# Tuning a minibinder against a phosphopantetheine-binding protein

The target was a phosphopantetheine-binding protein from Actinomycetes.

Target sequence: MDGTTSTAGNAGTDHNAGAGGTAGTAGPAPAPAPPTSADLRASVSAMIGTPPGEIAGDANLVLLGLGSLEMMRLVNRWRRQGLAIEFRDLAAEPTIDAWTERLASAGAKGSPGAKR

Starting binder sequence: SFRELIERLVRVVRRIRNDGELRRVIRRLRRILRSGDPEEELEKAIRYVFDVFRVVLRLVRRGRVDRRTRREIARIIQEFLREVRRASA

Every gain, loss and tie described here, like every structure, was estimated by computation rather than measured.

## Helix 3 and the neighboring edge of helix 4

The first design, E43G+I46V in binder helix 3, ranked far worse than its parent, the starting sequence. Binder I46 had rested against target F87, while E43 had grazed target F87 and R88. The variant could not be placed reliably on the target, so its contacts were unknown. Valine offers an aromatic ring less hydrophobic surface, and glycine tends to loosen a helix, so either mutation could have contributed.

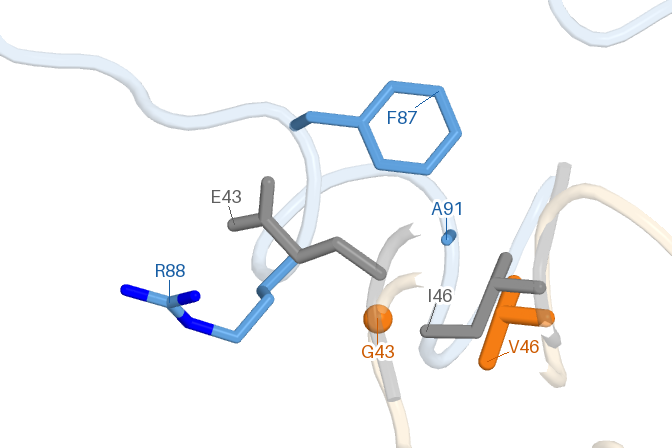
Binder mutations E43G and I46V beside target F87, R88 and A91, with old side chains in gray, new ones in orange and target residues in blue. Here and below, any dashes link polar atoms that lie close in one sampled model; the discussion ignores those that don't recur across predictions.

L42D+F53A, also in helix 3, ranked far worse than the parent sequence. Binder L42 had leaned on target R88 and F53 on target L63, whereas D42 only brushed R88 and A53 scarcely reached target V62. Contacts appeared elsewhere, including a hydrogen bond from binder S88 to target R88, but apparently did not make up for the loss of two large nonpolar side chains.

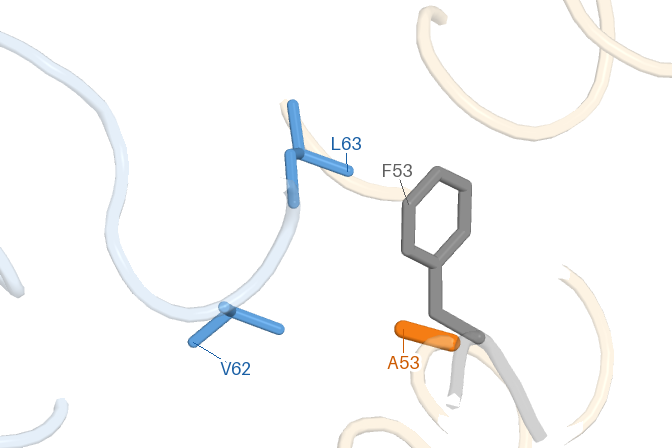
Binder mutation F53A with target V62 and L63.

Pairing a helix 3 mutation with one in helix 4, F53G+V84L ranked worse. Binder G53 kept no stable contact where phenylalanine had covered target L63. The longer L84 reached target R88 and A91 as well as the A92 that valine had touched, and binder L57 and I77 settled against target L64 and L63, respectively. Stripping the side chain from position 53 may have outweighed this added packing, although the leucine could also have carried a cost.

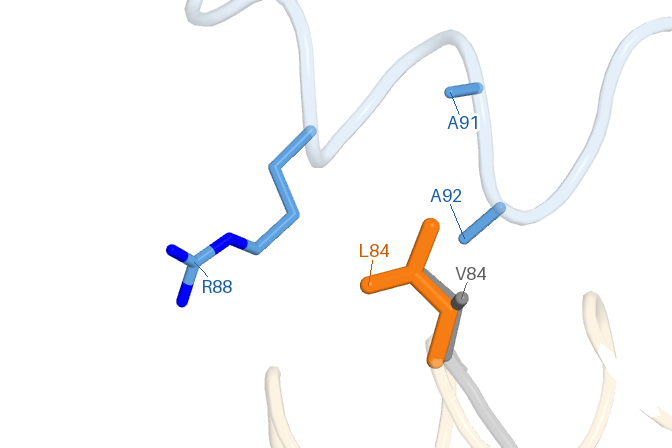
Binder mutation V84L with target R88, A91 and A92.

E43D, alone in helix 3, ranked better and became the parent sequence. Where glutamate had only skimmed target F87 and R88, aspartate packed against F87 and formed a salt bridge with R88. Binder F50 also gained contact with target F87. Both acids carry the same charge, so the benefit probably came from geometry, with the shorter side chain holding its carboxylate where the arginine could meet it.

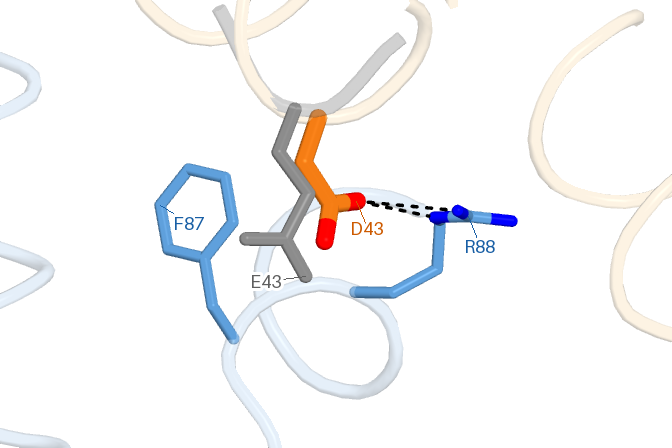
Binder mutation E43D with target F87 and R88.

With D43P+D51G, the design ranked far worse than its new parent. No dependable bound arrangement emerged. The mutations removed both the acid that paired with target R88 and the one that hydrogen bonded to the side chain and backbone of target S68. Proline and glycine are also poor helix formers, so lost polar contacts and a disturbed helix 3 were both plausible causes.

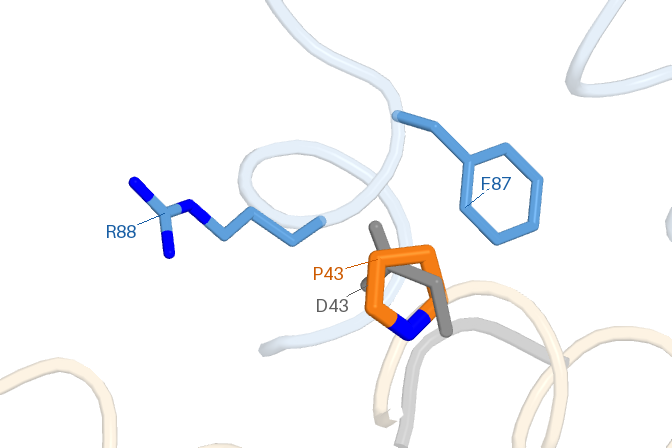
Binder mutation D43P with target F87 and R88.

The single helix 4 mutation V84M ranked worse. Methionine kept valine's contact with target A92 and added target A91, so the contacts alone did not explain the decline. Both designs with a longer residue at binder position 84 had now fallen behind, suggesting that compact valine suited this alanine patch.

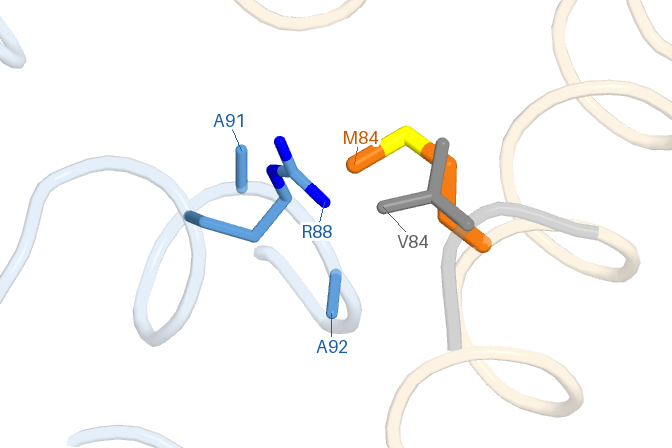
Binder mutation V84M with target R88, A91 and A92.

## The middle of helix 3 and target residues V62 to M71

F53Q+L57V ranked better, and both mutations joined E43D in the parent sequence. Binder F53 had packed against target L63; Q53 lay against both V62 and L63 and hydrogen bonded to the L63 backbone. One helical turn along, V57 fitted against target L64 and G65, which leucine had only grazed. Binder R54 also gained target G65 and G67, and I46 gained target R88. Glutamine can pack through its methylenes while its amide meets exposed backbone, and the smaller residues may have let helix 3 approach the glycine-rich loop more closely. Neither mutation was tested alone.

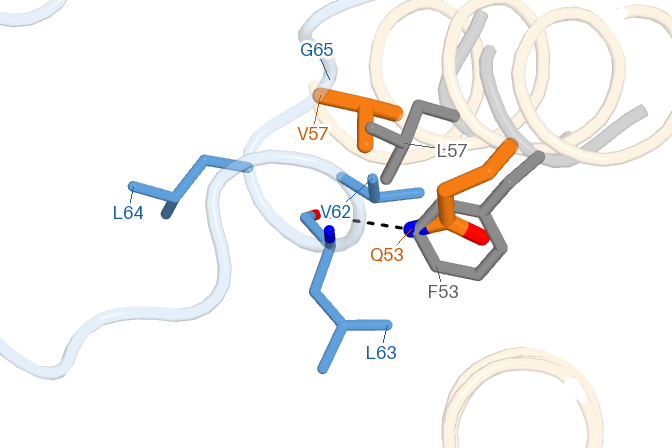
Binder mutations F53Q and L57V with target V62, L63, L64 and G65.

F50M+R54T left the ranking about the same and was not kept. Binder M50 preserved the phenylalanine's contacts with target V62, M71 and F87, exchanging A91 for G67 and S68. Binder T54 replaced arginine's packing on target G65 and G67 with a hydrogen bond to the G65 backbone. Some packing elsewhere disappeared, including that of binder V57 on target L64. Methionine seemed a workable hydrophobic substitute, at least in this pairing.

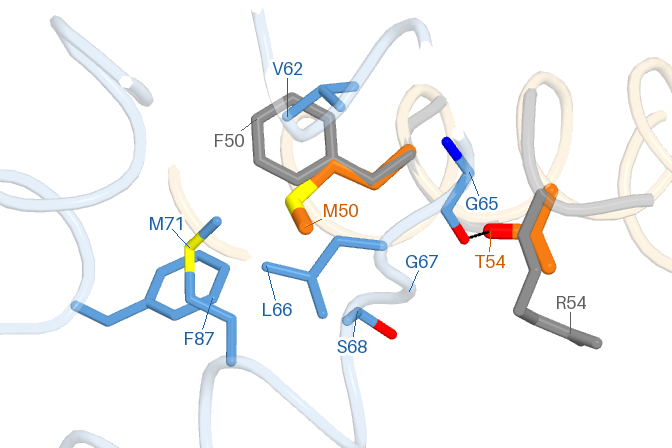
Binder mutations F50M and R54T with target V62, G65, G67, S68, M71 and F87.

The design carrying I46M+Q53E ranked far worse. Binder M46 retained target F87 and R88 and added A91. Binder E53 still lay against target V62 and L63 but lost the backbone hydrogen bond, while binder R70 gained one to L63 and binder S88 lost its bond to target R88. Charged glutamate cannot donate a hydrogen bond as glutamine does, and is costly to bury beside nonpolar residues. That was a plausible cause, though the methionine's share was unknown.

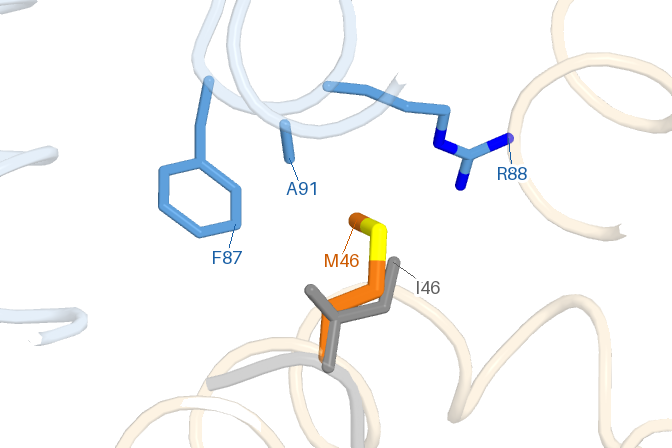
Binder mutation I46M with target F87, R88 and A91.

L42R+F50N ranked far worse than the parent sequence. The complex was too uncertain for new contacts to be read. Binder F50 had sat among target V62, M71, F87 and A91, a hydrophobic cluster that small, polar asparagine would be expected to fill poorly. Binder L42 had rested on target R88, so an arginine there may also have brought like charges together.

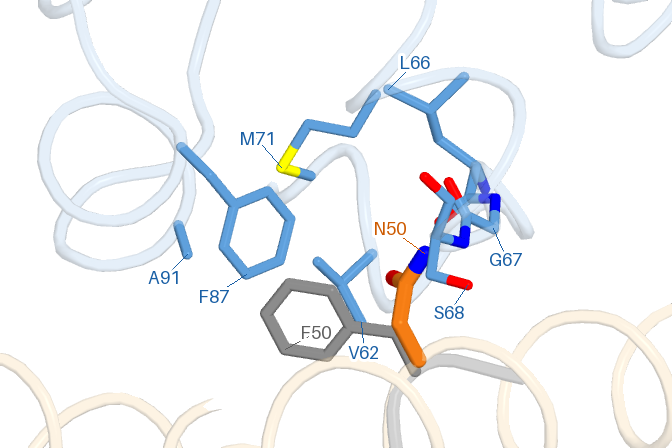
Binder mutation F50N, overlaid on the parent's pose, with target residues including V62, M71, F87 and A91.

## Helix 4 and the far end of helix 3

In helix 4, L81N+A87Q ranked about level with the parent sequence, which stayed in place. Binder N81 maintained leucine's contact with target P94 and added a hydrogen bond to target N60. Binder Q87 had no lasting contact where alanine had just reached target R88, and binder I46 and S88 also lost touch with that arginine. Binder I77 picked up target V62. These gains and losses may have offset one another.

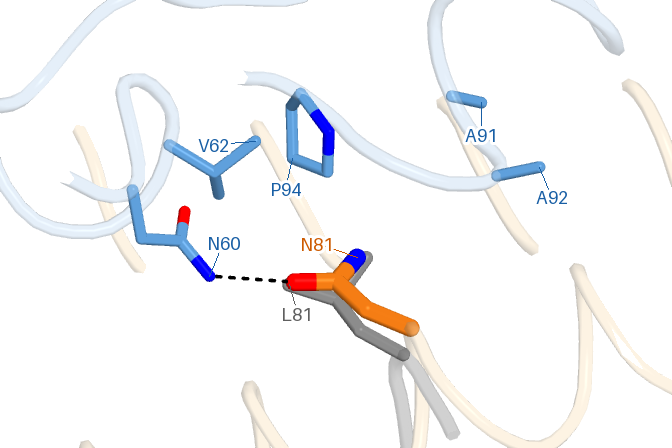
Binder mutation L81N with target N60, V62, A91, A92 and P94.

L81N by itself also ranked about the same and was not retained. Asparagine again took over leucine's packing on target P94, this time without the bond to target N60. Binder position 81 therefore appeared to tolerate a polar residue, but the hydrogen bond was not a dependable feature of it.

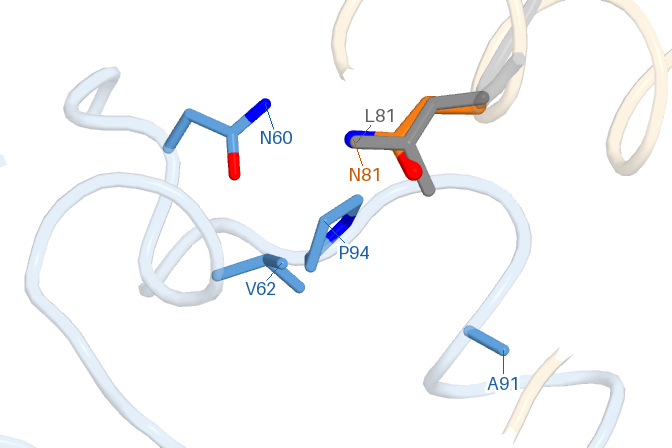
The lone binder mutation L81N with target N60, V62, A91 and P94.

V57K+R85Q, spanning helices 3 and 4, ranked far worse. Binder V57 had fitted against target L64 and G65, and R85 had packed against target E93 and formed a salt bridge with it. The variant yielded no trustworthy placement. A long, charged lysine may have been hard to fit in valine's spot, while glutamine gave up the charge that complemented E93; the two effects could not be separated.

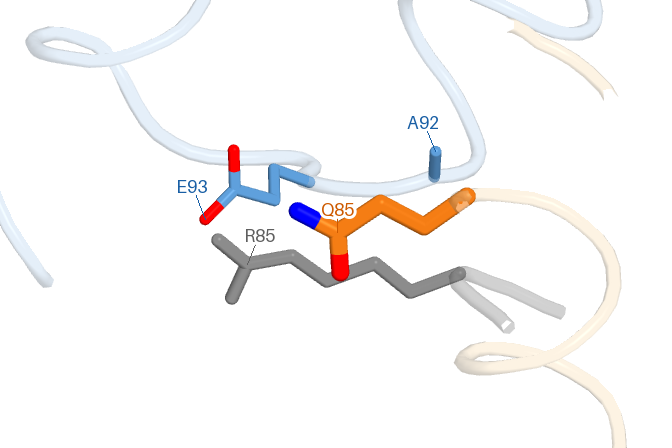
Binder mutation R85Q with target A92 and E93.

Near the end of helix 3, R61K made essentially no difference to the ranking and was left behind. Arginine had made glancing contact with target I48, T50 and L64, and lysine grazed only I48. The tie was consistent with a charge-preserving swap at the rim of the interface.

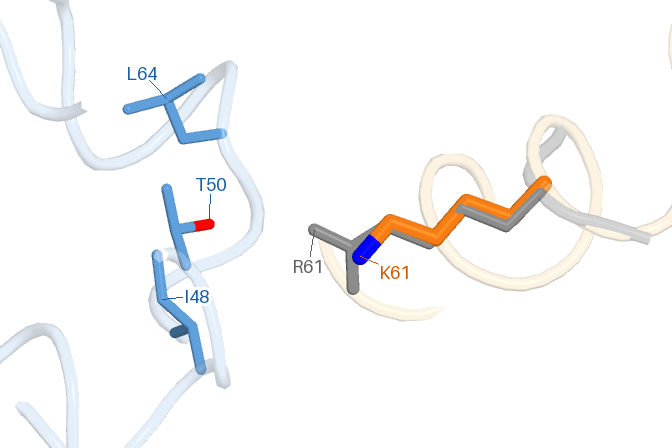
Binder mutation R61K with target I48, T50 and L64.

A87D, near the end of helix 4, ranked on a par with the parent sequence and was not adopted. Aspartate formed a salt bridge with target R88, which alanine had hardly reached. An exposed ion pair competes with water, and the parent already offered this arginine an acid at binder position 43, so another may have added little.

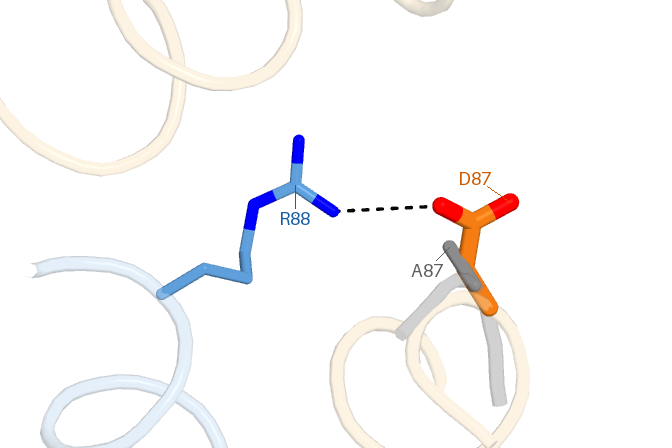
Binder mutation A87D with target R88.

R62E+L81I ranked better, and both mutations were carried forward. In helix 4, binder I81 kept leucine's contact with target P94 and added target V62, suggesting that its branched shape fitted between these nonpolar residues. Binder position 62, in helix 3, made no persistent target contact before or after, and the hydrogen bond from binder S88 to target R88 was lost. The extra packing was the visible explanation, but the charge reversal could have acted through the binder's fold or longer-range electrostatics.

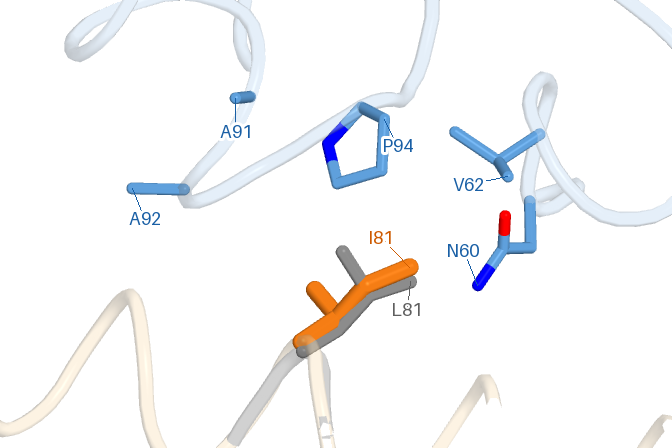
Binder mutation L81I with target N60, V62, A91, A92 and P94.

Against this parent sequence, the helix 4 pair A74L+I77L ranked worse. Binder L74 pressed on target L63, which alanine had only skimmed, and L77 kept isoleucine's contact with the same residue. Binder S88 also regained its hydrogen bond to target R88. The contacts did not account for the decline, although crowding around target L63 was one possibility.

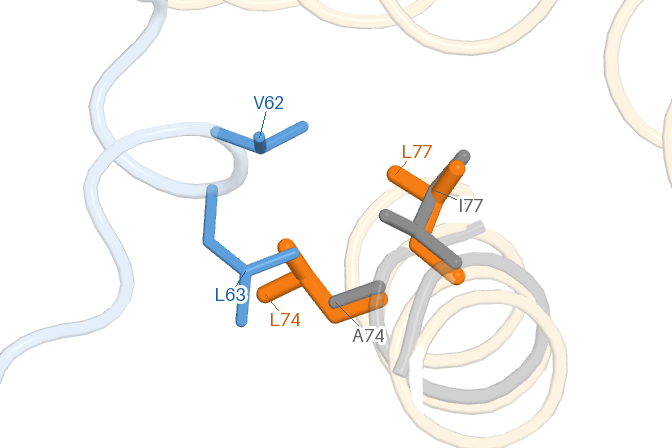
Binder mutations A74L and I77L with target V62 and L63.

I77V+R85K, again in helix 4, ranked much like the parent sequence and did not replace it. Binder V77 still met target L63. Binder K85 kept arginine's packing on target A92 and E93 and made a salt bridge with E93 that this parent lacked. Both mutations preserved the chemical character of their positions, which probably explained the tie.

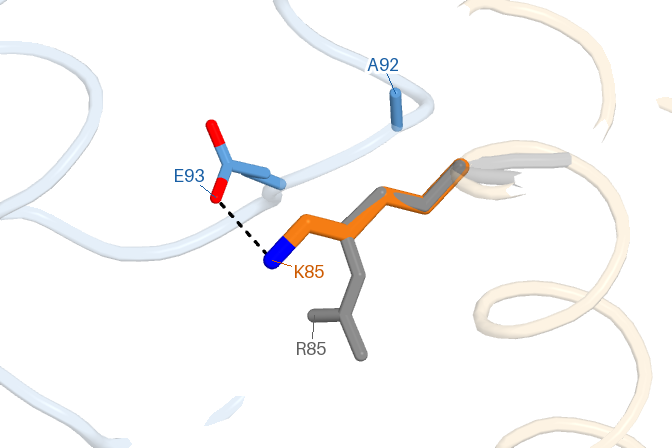
Binder mutation R85K with target A92 and E93.

## The interface as a whole

The best design carried E43D+F53Q+L57V+R62E+L81I. It ranked far better than the starting sequence, and its interface was predicted with confidence.

Final binder sequence: SFRELIERLVRVVRRIRNDGELRRVIRRLRRILRSGDPEEELDKAIRYVFDVQRVVVRLVREGRVDRRTRREIARIIQEFIREVRRASA

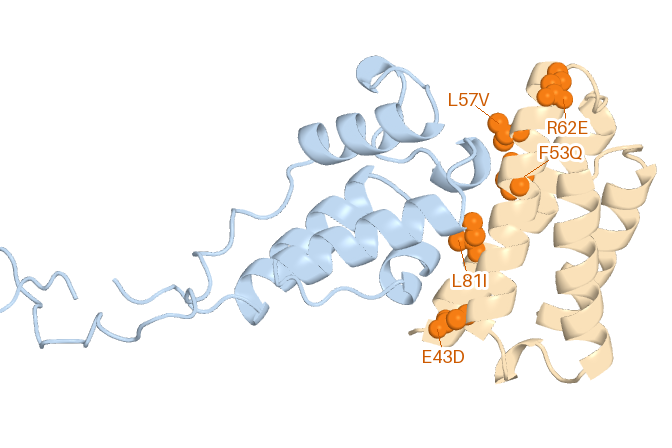
The final complex, with the target in pale blue, the binder in pale orange and the side chains that differ from the start as orange spheres.

Along binder helix 3, the predictions favored a hydrophobic center flanked by well-placed polar groups. Position 50 called for a large nonpolar residue against target V62, M71 and A91, while binder L42, I46 and R47 covered the region of target F87 and R88. Aspartate was preferred to glutamate at position 43 for pairing with target R88, and binder D51 supplied hydrogen bonds to target S68. Glutamine at 53 together with valine at 57 suited target V62 through G65, combining close packing with a backbone hydrogen bond.

On helix 4, the predictions favored modest branched side chains: isoleucine or valine at 77 beside binder Q78 on target L63, isoleucine at 81 (introduced with binder E62) against target V62 and P94, and valine at 84 on target A92. Either arginine or lysine served at 85, opposite target E93.

The choices to avoid, mostly inferred from paired mutations, were glycine or proline within helix 3, a small polar residue at 50, a tiny or acidic one at 53, charges at 42 or 57, and added bulk at 74 or 84. Extra contacts alone did not ensure a better rank, since several designs gained packing or a salt bridge and still tied or fell behind.